The target was an FeS cluster biogenesis domain-containing protein: MNIRITDEAKAAIHRLEREDKKVIRIRGTMTNSCSIFVDVDLIWDTYNADDVVYEDEHLIVQMDSFTKDYTGDTLKLDYKTTGFSITTPSETLVYGLSIKK

The starting design was a minibinder of 67 residues: SEEAYRRHRRLMRLLLRILRRFRREGRPSEEGYEEALKIAEDGDADEEVRELARMIVEAFERVIRAQ

The target site combined helical residues, including S65, F66, D69 and Y70, with M30, V38 and E91 on strands and T31, N32 and F37 in loops. It thus offered aromatic and aliphatic surfaces alongside polar and acidic groups. All structures and effects on binding described here came from computation, not from experiment.

Every change was made to the binder, on the best design so far, called the incumbent. The starting design, which could not be placed reliably on the target, held that role first.

The first design, R27E+L52F+M55N, was a poorer predicted binder than the start. It reversed a charge in a loop and, in helix 3, enlarged one hydrophobic side chain and made another polar. Neither design had a dependable pose, so no contact could explain the difference.

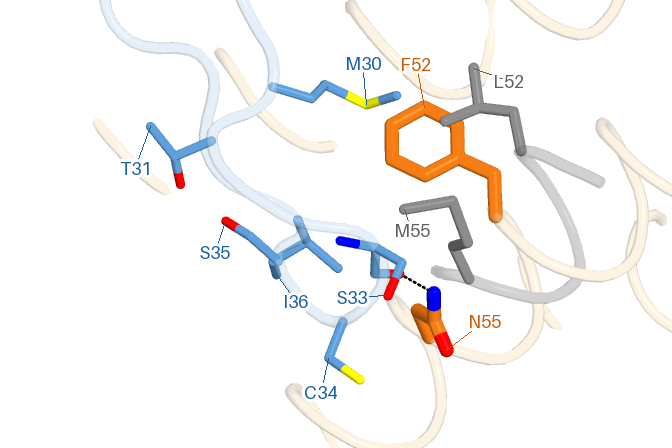
M55N and L52F are shown near target M30, T31 and I36, with old side chains in gray, new ones in orange and target residues in blue. In every panel, a dashed line is a polar contact in that particular model; the description keeps to bonds found in a majority of the models.

R9F also gave a poorer predicted binder. An aromatic ring replaced a positive charge in helix 1, but the binder's placement remained uncertain, as did the cause of the decline.

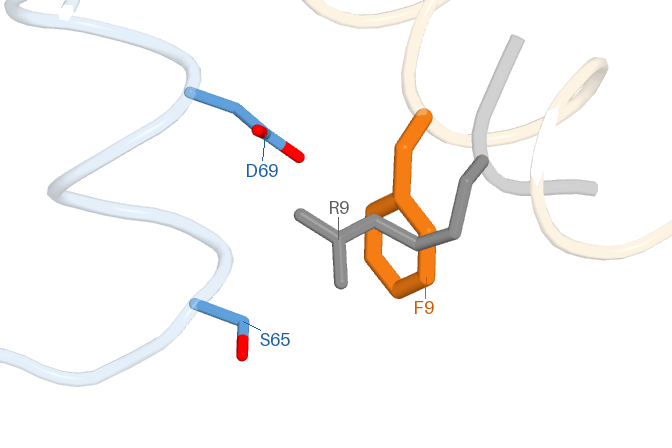
R9F is shown beside target S65 and D69.

With R13N+I56V, the design was again a poorer predicted binder. Both changes shortened side chains, in helices 1 and 3 respectively, and the first removed a charge. No trustworthy interface emerged to interpret.

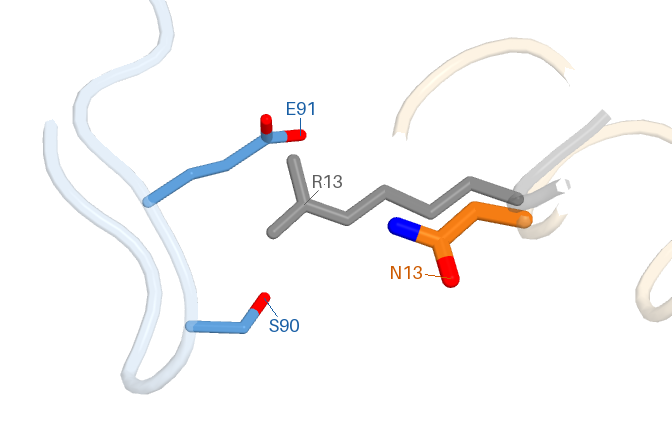
R13N appears near target S90 and E91, with the old binder laid onto the new pose.

R9E+R62A made a poorer predicted binder, leaving the start as incumbent. Removing arginines from helices 1 and 3 made the binder more negative, although without a settled pose the loss could not be traced to charge.

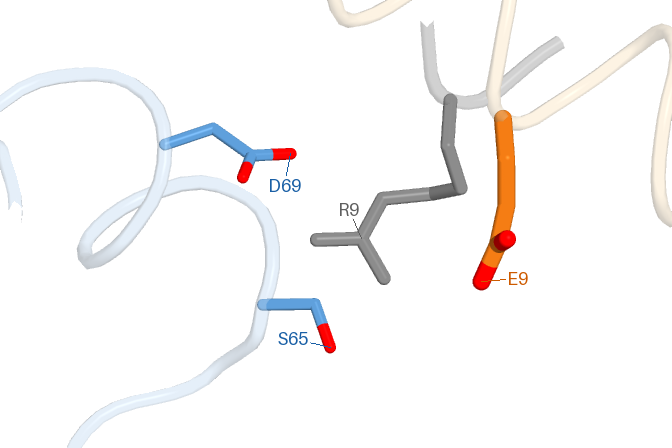
R9E is drawn with target S65 and D69.

R23H produced a far better predicted binder, which became the incumbent. The binder now took a defined position, with H23 in helix 1 resting against target F37. Along the same helix, R9 and R13 formed salt bridges to target D69, and L16 lay against target F66, D69 and Y70. A compact ring may have suited the aromatic surface better than a long, charged arginine.

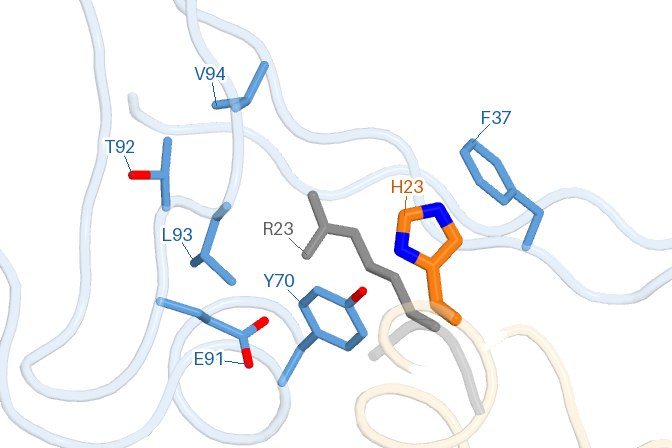
R23H is shown among target F37, Y70, E91 and L93.

R9L+R13Y+L19R was a far poorer predicted binder than this new incumbent. These helix 1 changes removed the arginines paired with target D69 and put a charge where leucine had touched target I36. The defined pose disappeared, plausibly through lost charge pairing, lost hydrophobic packing or both.

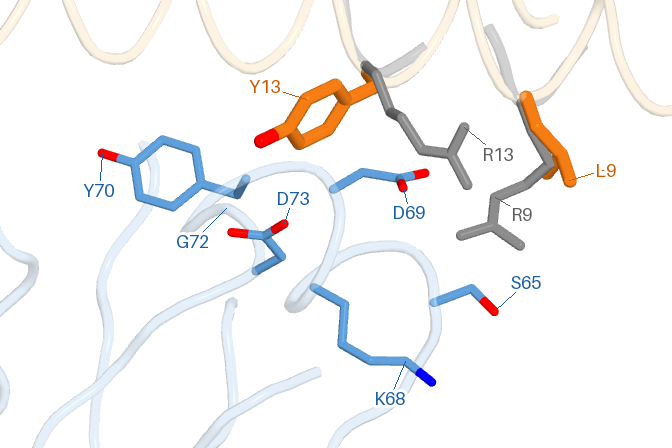
R13Y and R9L are overlaid on the earlier pose near target S65, K68 and D69.

The combination L16K+R20M+R62A gave a much poorer predicted binder, with no reliable placement. Lysine brought a charge to the contact with target F66 and Y70. Methionine could not reproduce the salt bridge from binder R20 to target E91, or its hydrogen bonds to target T88 and the T71 backbone. Binder R62 had only grazed target C34, so the helix 1 changes seemed the likelier causes.

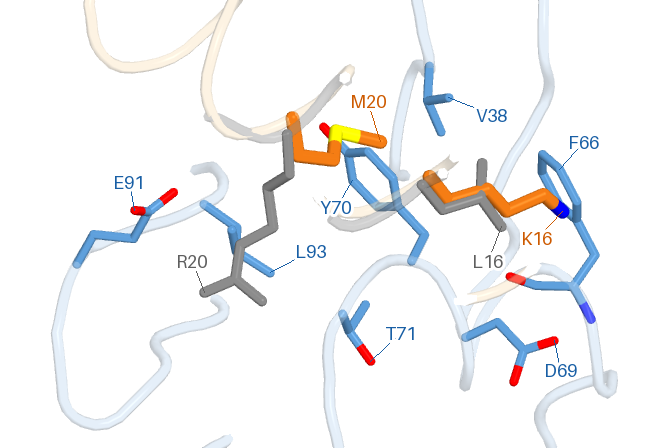
R20M and L16K are overlaid on the earlier pose beside target F66, Y70 and E91.

L16G alone made the design a far poorer predicted binder. Glycine removed the side chain that had met target F66, D69 and Y70, and the pose became uncertain. With the surrounding residues as they stood, that packing was probably needed, and glycine can also loosen a helix.

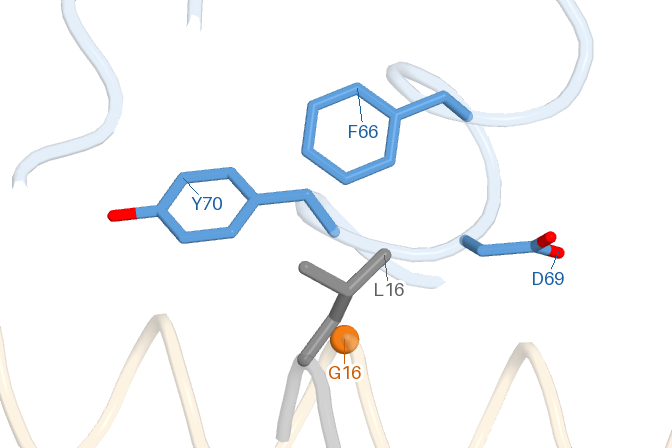
L16G is shown facing target F66, D69 and Y70.

R20K+R24F was about as good a predicted binder as the incumbent and was not kept. In helix 1, K20 preserved the salt bridge to target E91 and hydrogen-bonded to the backbone of target Y70. F24 exchanged a salt bridge for packing against target E91 and L93, while binder L19 gained contact with target M30. The gains and losses apparently balanced.

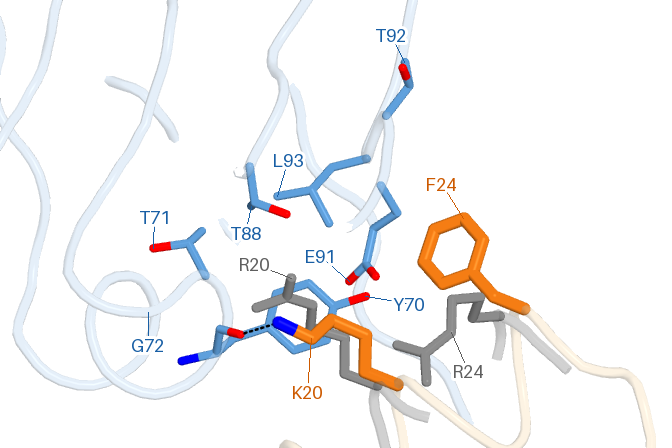
R20K and R24F appear with target Y70, E91 and L93.

E25D+F60M yielded a better predicted binder, and both changes were carried forward. Neither position, in helices 1 and 3 respectively, held a consistent contact with the target before or after. Elsewhere, binder L19 gained packing and H23 a hydrogen bond with target Y70, while binder M12 lost target F66 and R24 lost its salt bridge to target E91. The benefit was presumably indirect and could not be assigned to either change.

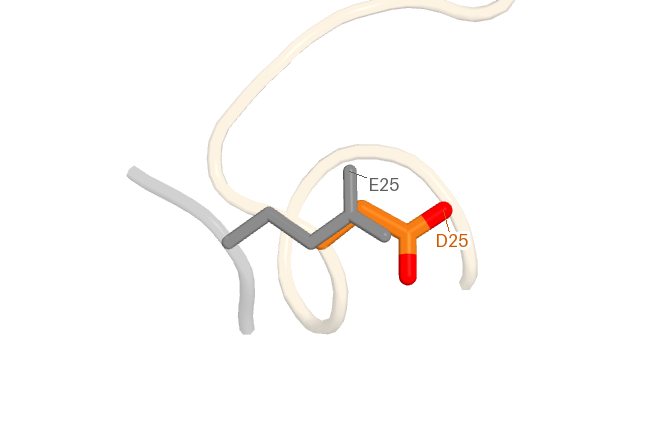
E25D is shown with no target residue near enough to draw.

H8D+L19A+D44E was a much poorer predicted binder. H8 in helix 1 and D44 in a binder loop had made no lasting target contacts, whereas L19 had leaned on target I36 and Y70. Trimming it in this setting may have cost the binder its defined pose, though the other changes could have contributed.

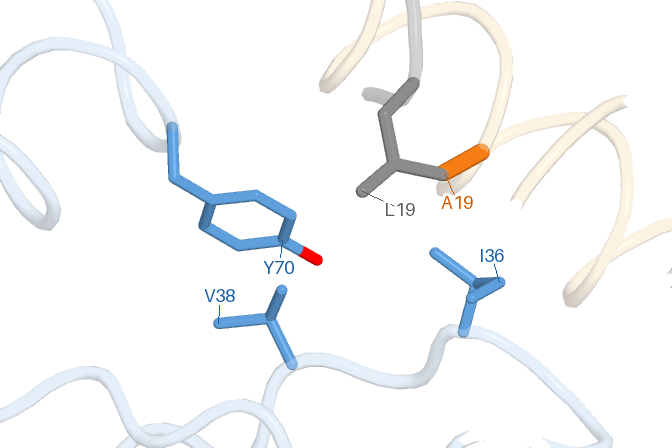
L19A is drawn near target I36, V38 and Y70.

R9E+L16G+L19A proved a far better predicted binder and replaced the incumbent. The pose shifted. In helix 1, G16 only brushed target F66, D69 and Y70, A19 nestled against the two aromatic rings, and position 9 exchanged its salt bridge to target D69 for a hydrogen bond to target S65. Binder M12 and L15 gained packing against target F66, and binder R17 against target D69. In return, R13 gave up its salt bridge to target D69, and R20 and H23 lost hydrogen bonds to the target backbone.

Each of these changes had appeared earlier in a poorer design. Positions 16 and 19 lie about one helical turn apart, so shrinking both may have let the helix settle against the target's rings in a way that shrinking one did not. No design isolated that pair from R9E, however, so the credit belonged to the combination.

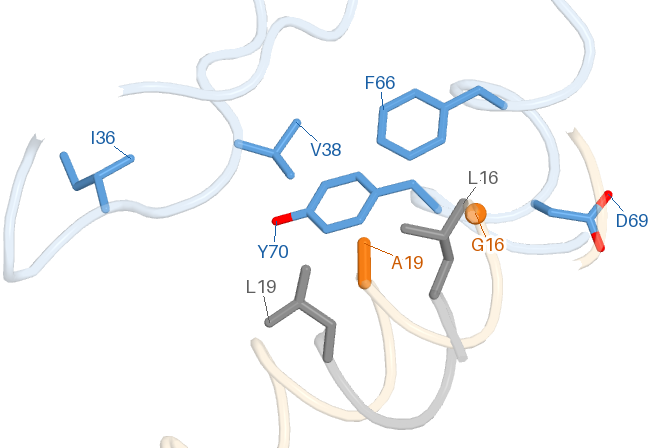
L19A and L16G are shown with target I36, F66, D69 and Y70.

Against this incumbent, I56P+R62Q was a far poorer predicted binder. P56 still met target M30 and also reached I36, but proline probably distorted helix 3. Q62 touched target C34, where arginine had hydrogen-bonded to the backbone of target T31 and lain against N32. Binder V63 also lost its contact with target F37.

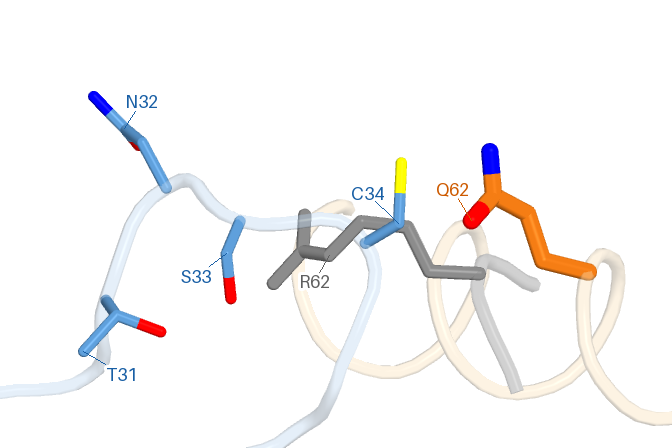
R62Q appears beside target T31, N32, S33 and C34.

The single change M12R gave a much poorer predicted binder. Methionine in helix 1 had packed against target F66, whereas arginine merely skimmed that residue and S65. A new contact between binder L52 and target M30 did not compensate, suggesting that the aromatic ring needed a hydrophobic partner at position 12.

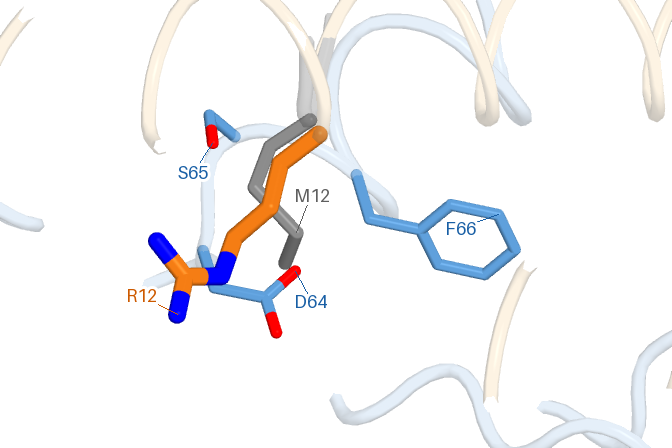
M12R is drawn with target D64, S65 and F66.

E9R+A19R+L52F resulted in a far poorer predicted binder that could no longer be placed with confidence. Binder E9 had hydrogen-bonded to target S65, while A19 in helix 1 and L52 in helix 3 had both touched target F66. Larger side chains may have crowded that ring, with R19 also bringing a charge to a largely nonpolar contact.

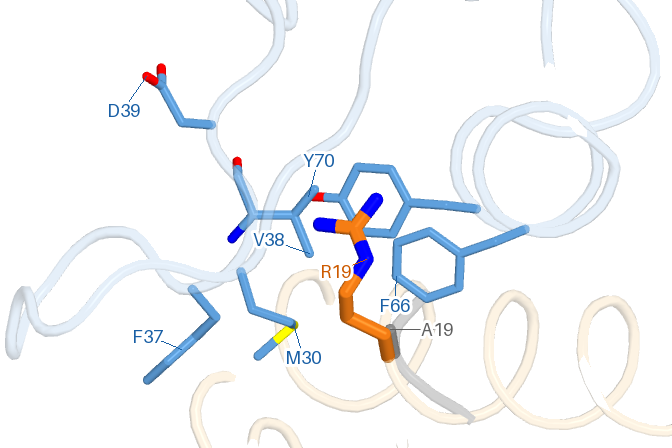
A19R is overlaid on the earlier pose among target V38, F66 and Y70.

L15F made a far poorer predicted binder as well. Leucine in helix 1 had fitted against target F66, and with phenylalanine no dependable pose remained. Since both side chains are hydrophobic, size or shape was the probable difficulty.

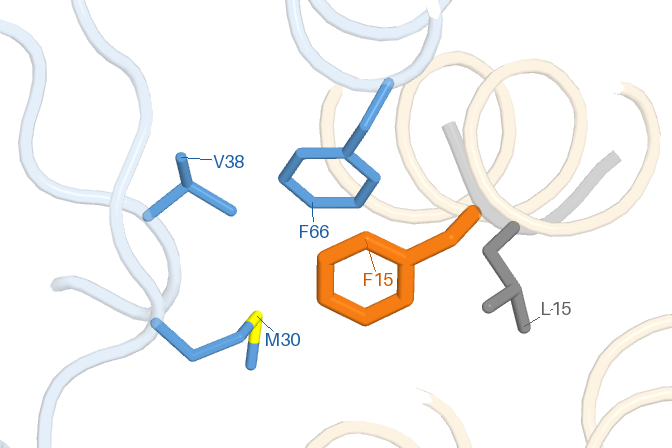
L15F is overlaid on the earlier pose near target M30, V38 and F66.

With R13A+R20D+F22N, the design became a much poorer predicted binder and lost its clear placement. The three original helix 1 residues had rested on target D69, Y70 and F37, respectively. Their smaller replacements offered less packing surface, and D20 may have been repelled by the target's nearby acidic groups, but these effects were not separated.

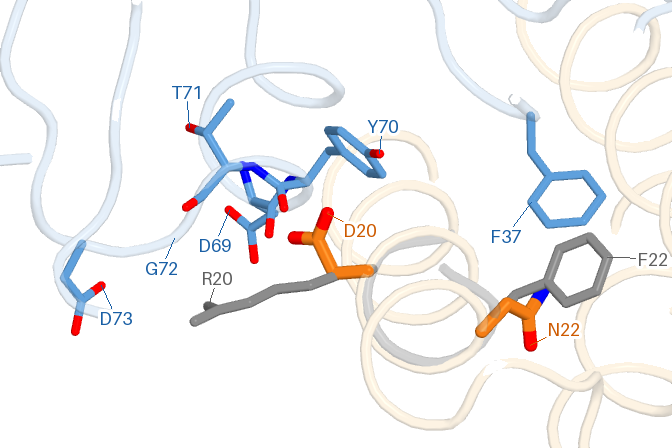
R20D and F22N are overlaid on the earlier pose beside target F37, D69 and Y70.

E9H+G16V was a far poorer predicted binder, again without a reliable pose. Histidine replaced the glutamate bonded to target S65, and valine added a branched side chain where helix 1 passed target F66, D69 and Y70. The shifted arrangement may have left no room for valine, although the change at position 9 could also have mattered.

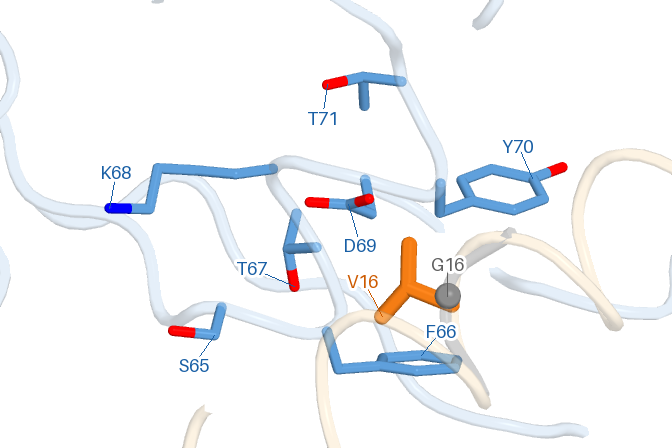
G16V is overlaid on the earlier pose facing target F66, D69 and Y70.

A19S+I56F+R62D gave a much poorer predicted binder whose position was uncertain. Serine put a hydroxyl where alanine had met target F66 and Y70. In helix 3, phenylalanine added bulk at the contact with target M30, and aspartate lacked arginine's reach and hydrogen-bond donors for the backbone of target T31. Any of the three could have been responsible.

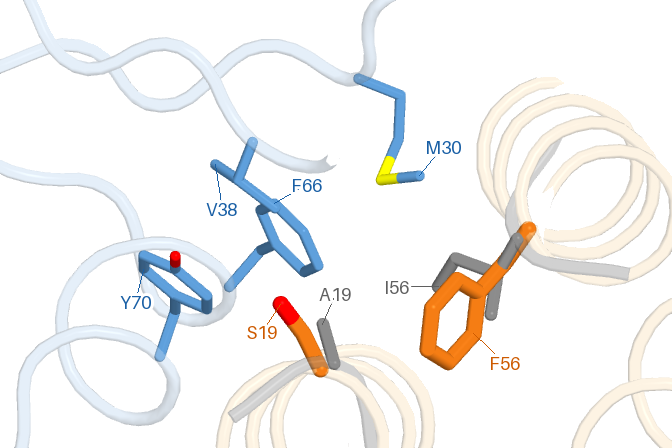
A19S and I56F are overlaid on the earlier pose near target M30, F66 and Y70.

The best design overall, a far better predicted binder than the start and one with a confidently modelled interface, carried R9E+L16G+L19A+R23H+E25D+F60M: SEEAYRRHERLMRLLGRIARRFHRDGRPSEEGYEEALKIAEDGDADEEVRELARMIVEAMERVIRAQ

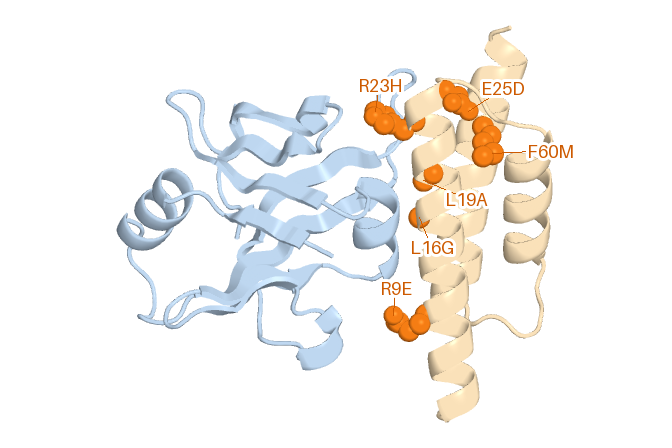
The final complex is shown with the target in pale blue, the binder in pale orange and side chains that differ from the start as orange spheres.

For this target, the predictions favored a close hydrophobic fit around its F66 and Y70. Binder M12, L15, A19 and L52 met the first ring, and A19, R20 and H23 met the second. Histidine at position 23 was the only change to help on its own, and in the final model it also hydrogen-bonded to target E91. Very small residues at binder positions 16 and 19 were favored only when introduced together and with E9, the partner of target S65.

Around that center, the preferred binder placed hydrophobic M55 and I56 against target M30, and F22 and V63 against target F37. Long, basic side chains served the polar groups, with binder R13 and R17 at target D69, the latter forming a salt bridge, and binder R62 at target T31 and N32. The predictions disfavored arginine at position 12 and phenylalanine at 15. Less directly, because the changes came in groups, they argued against restoring bulk at 16 or 19, putting proline in helix 3, and shortening the side chains at 13, 20, 22 and 62.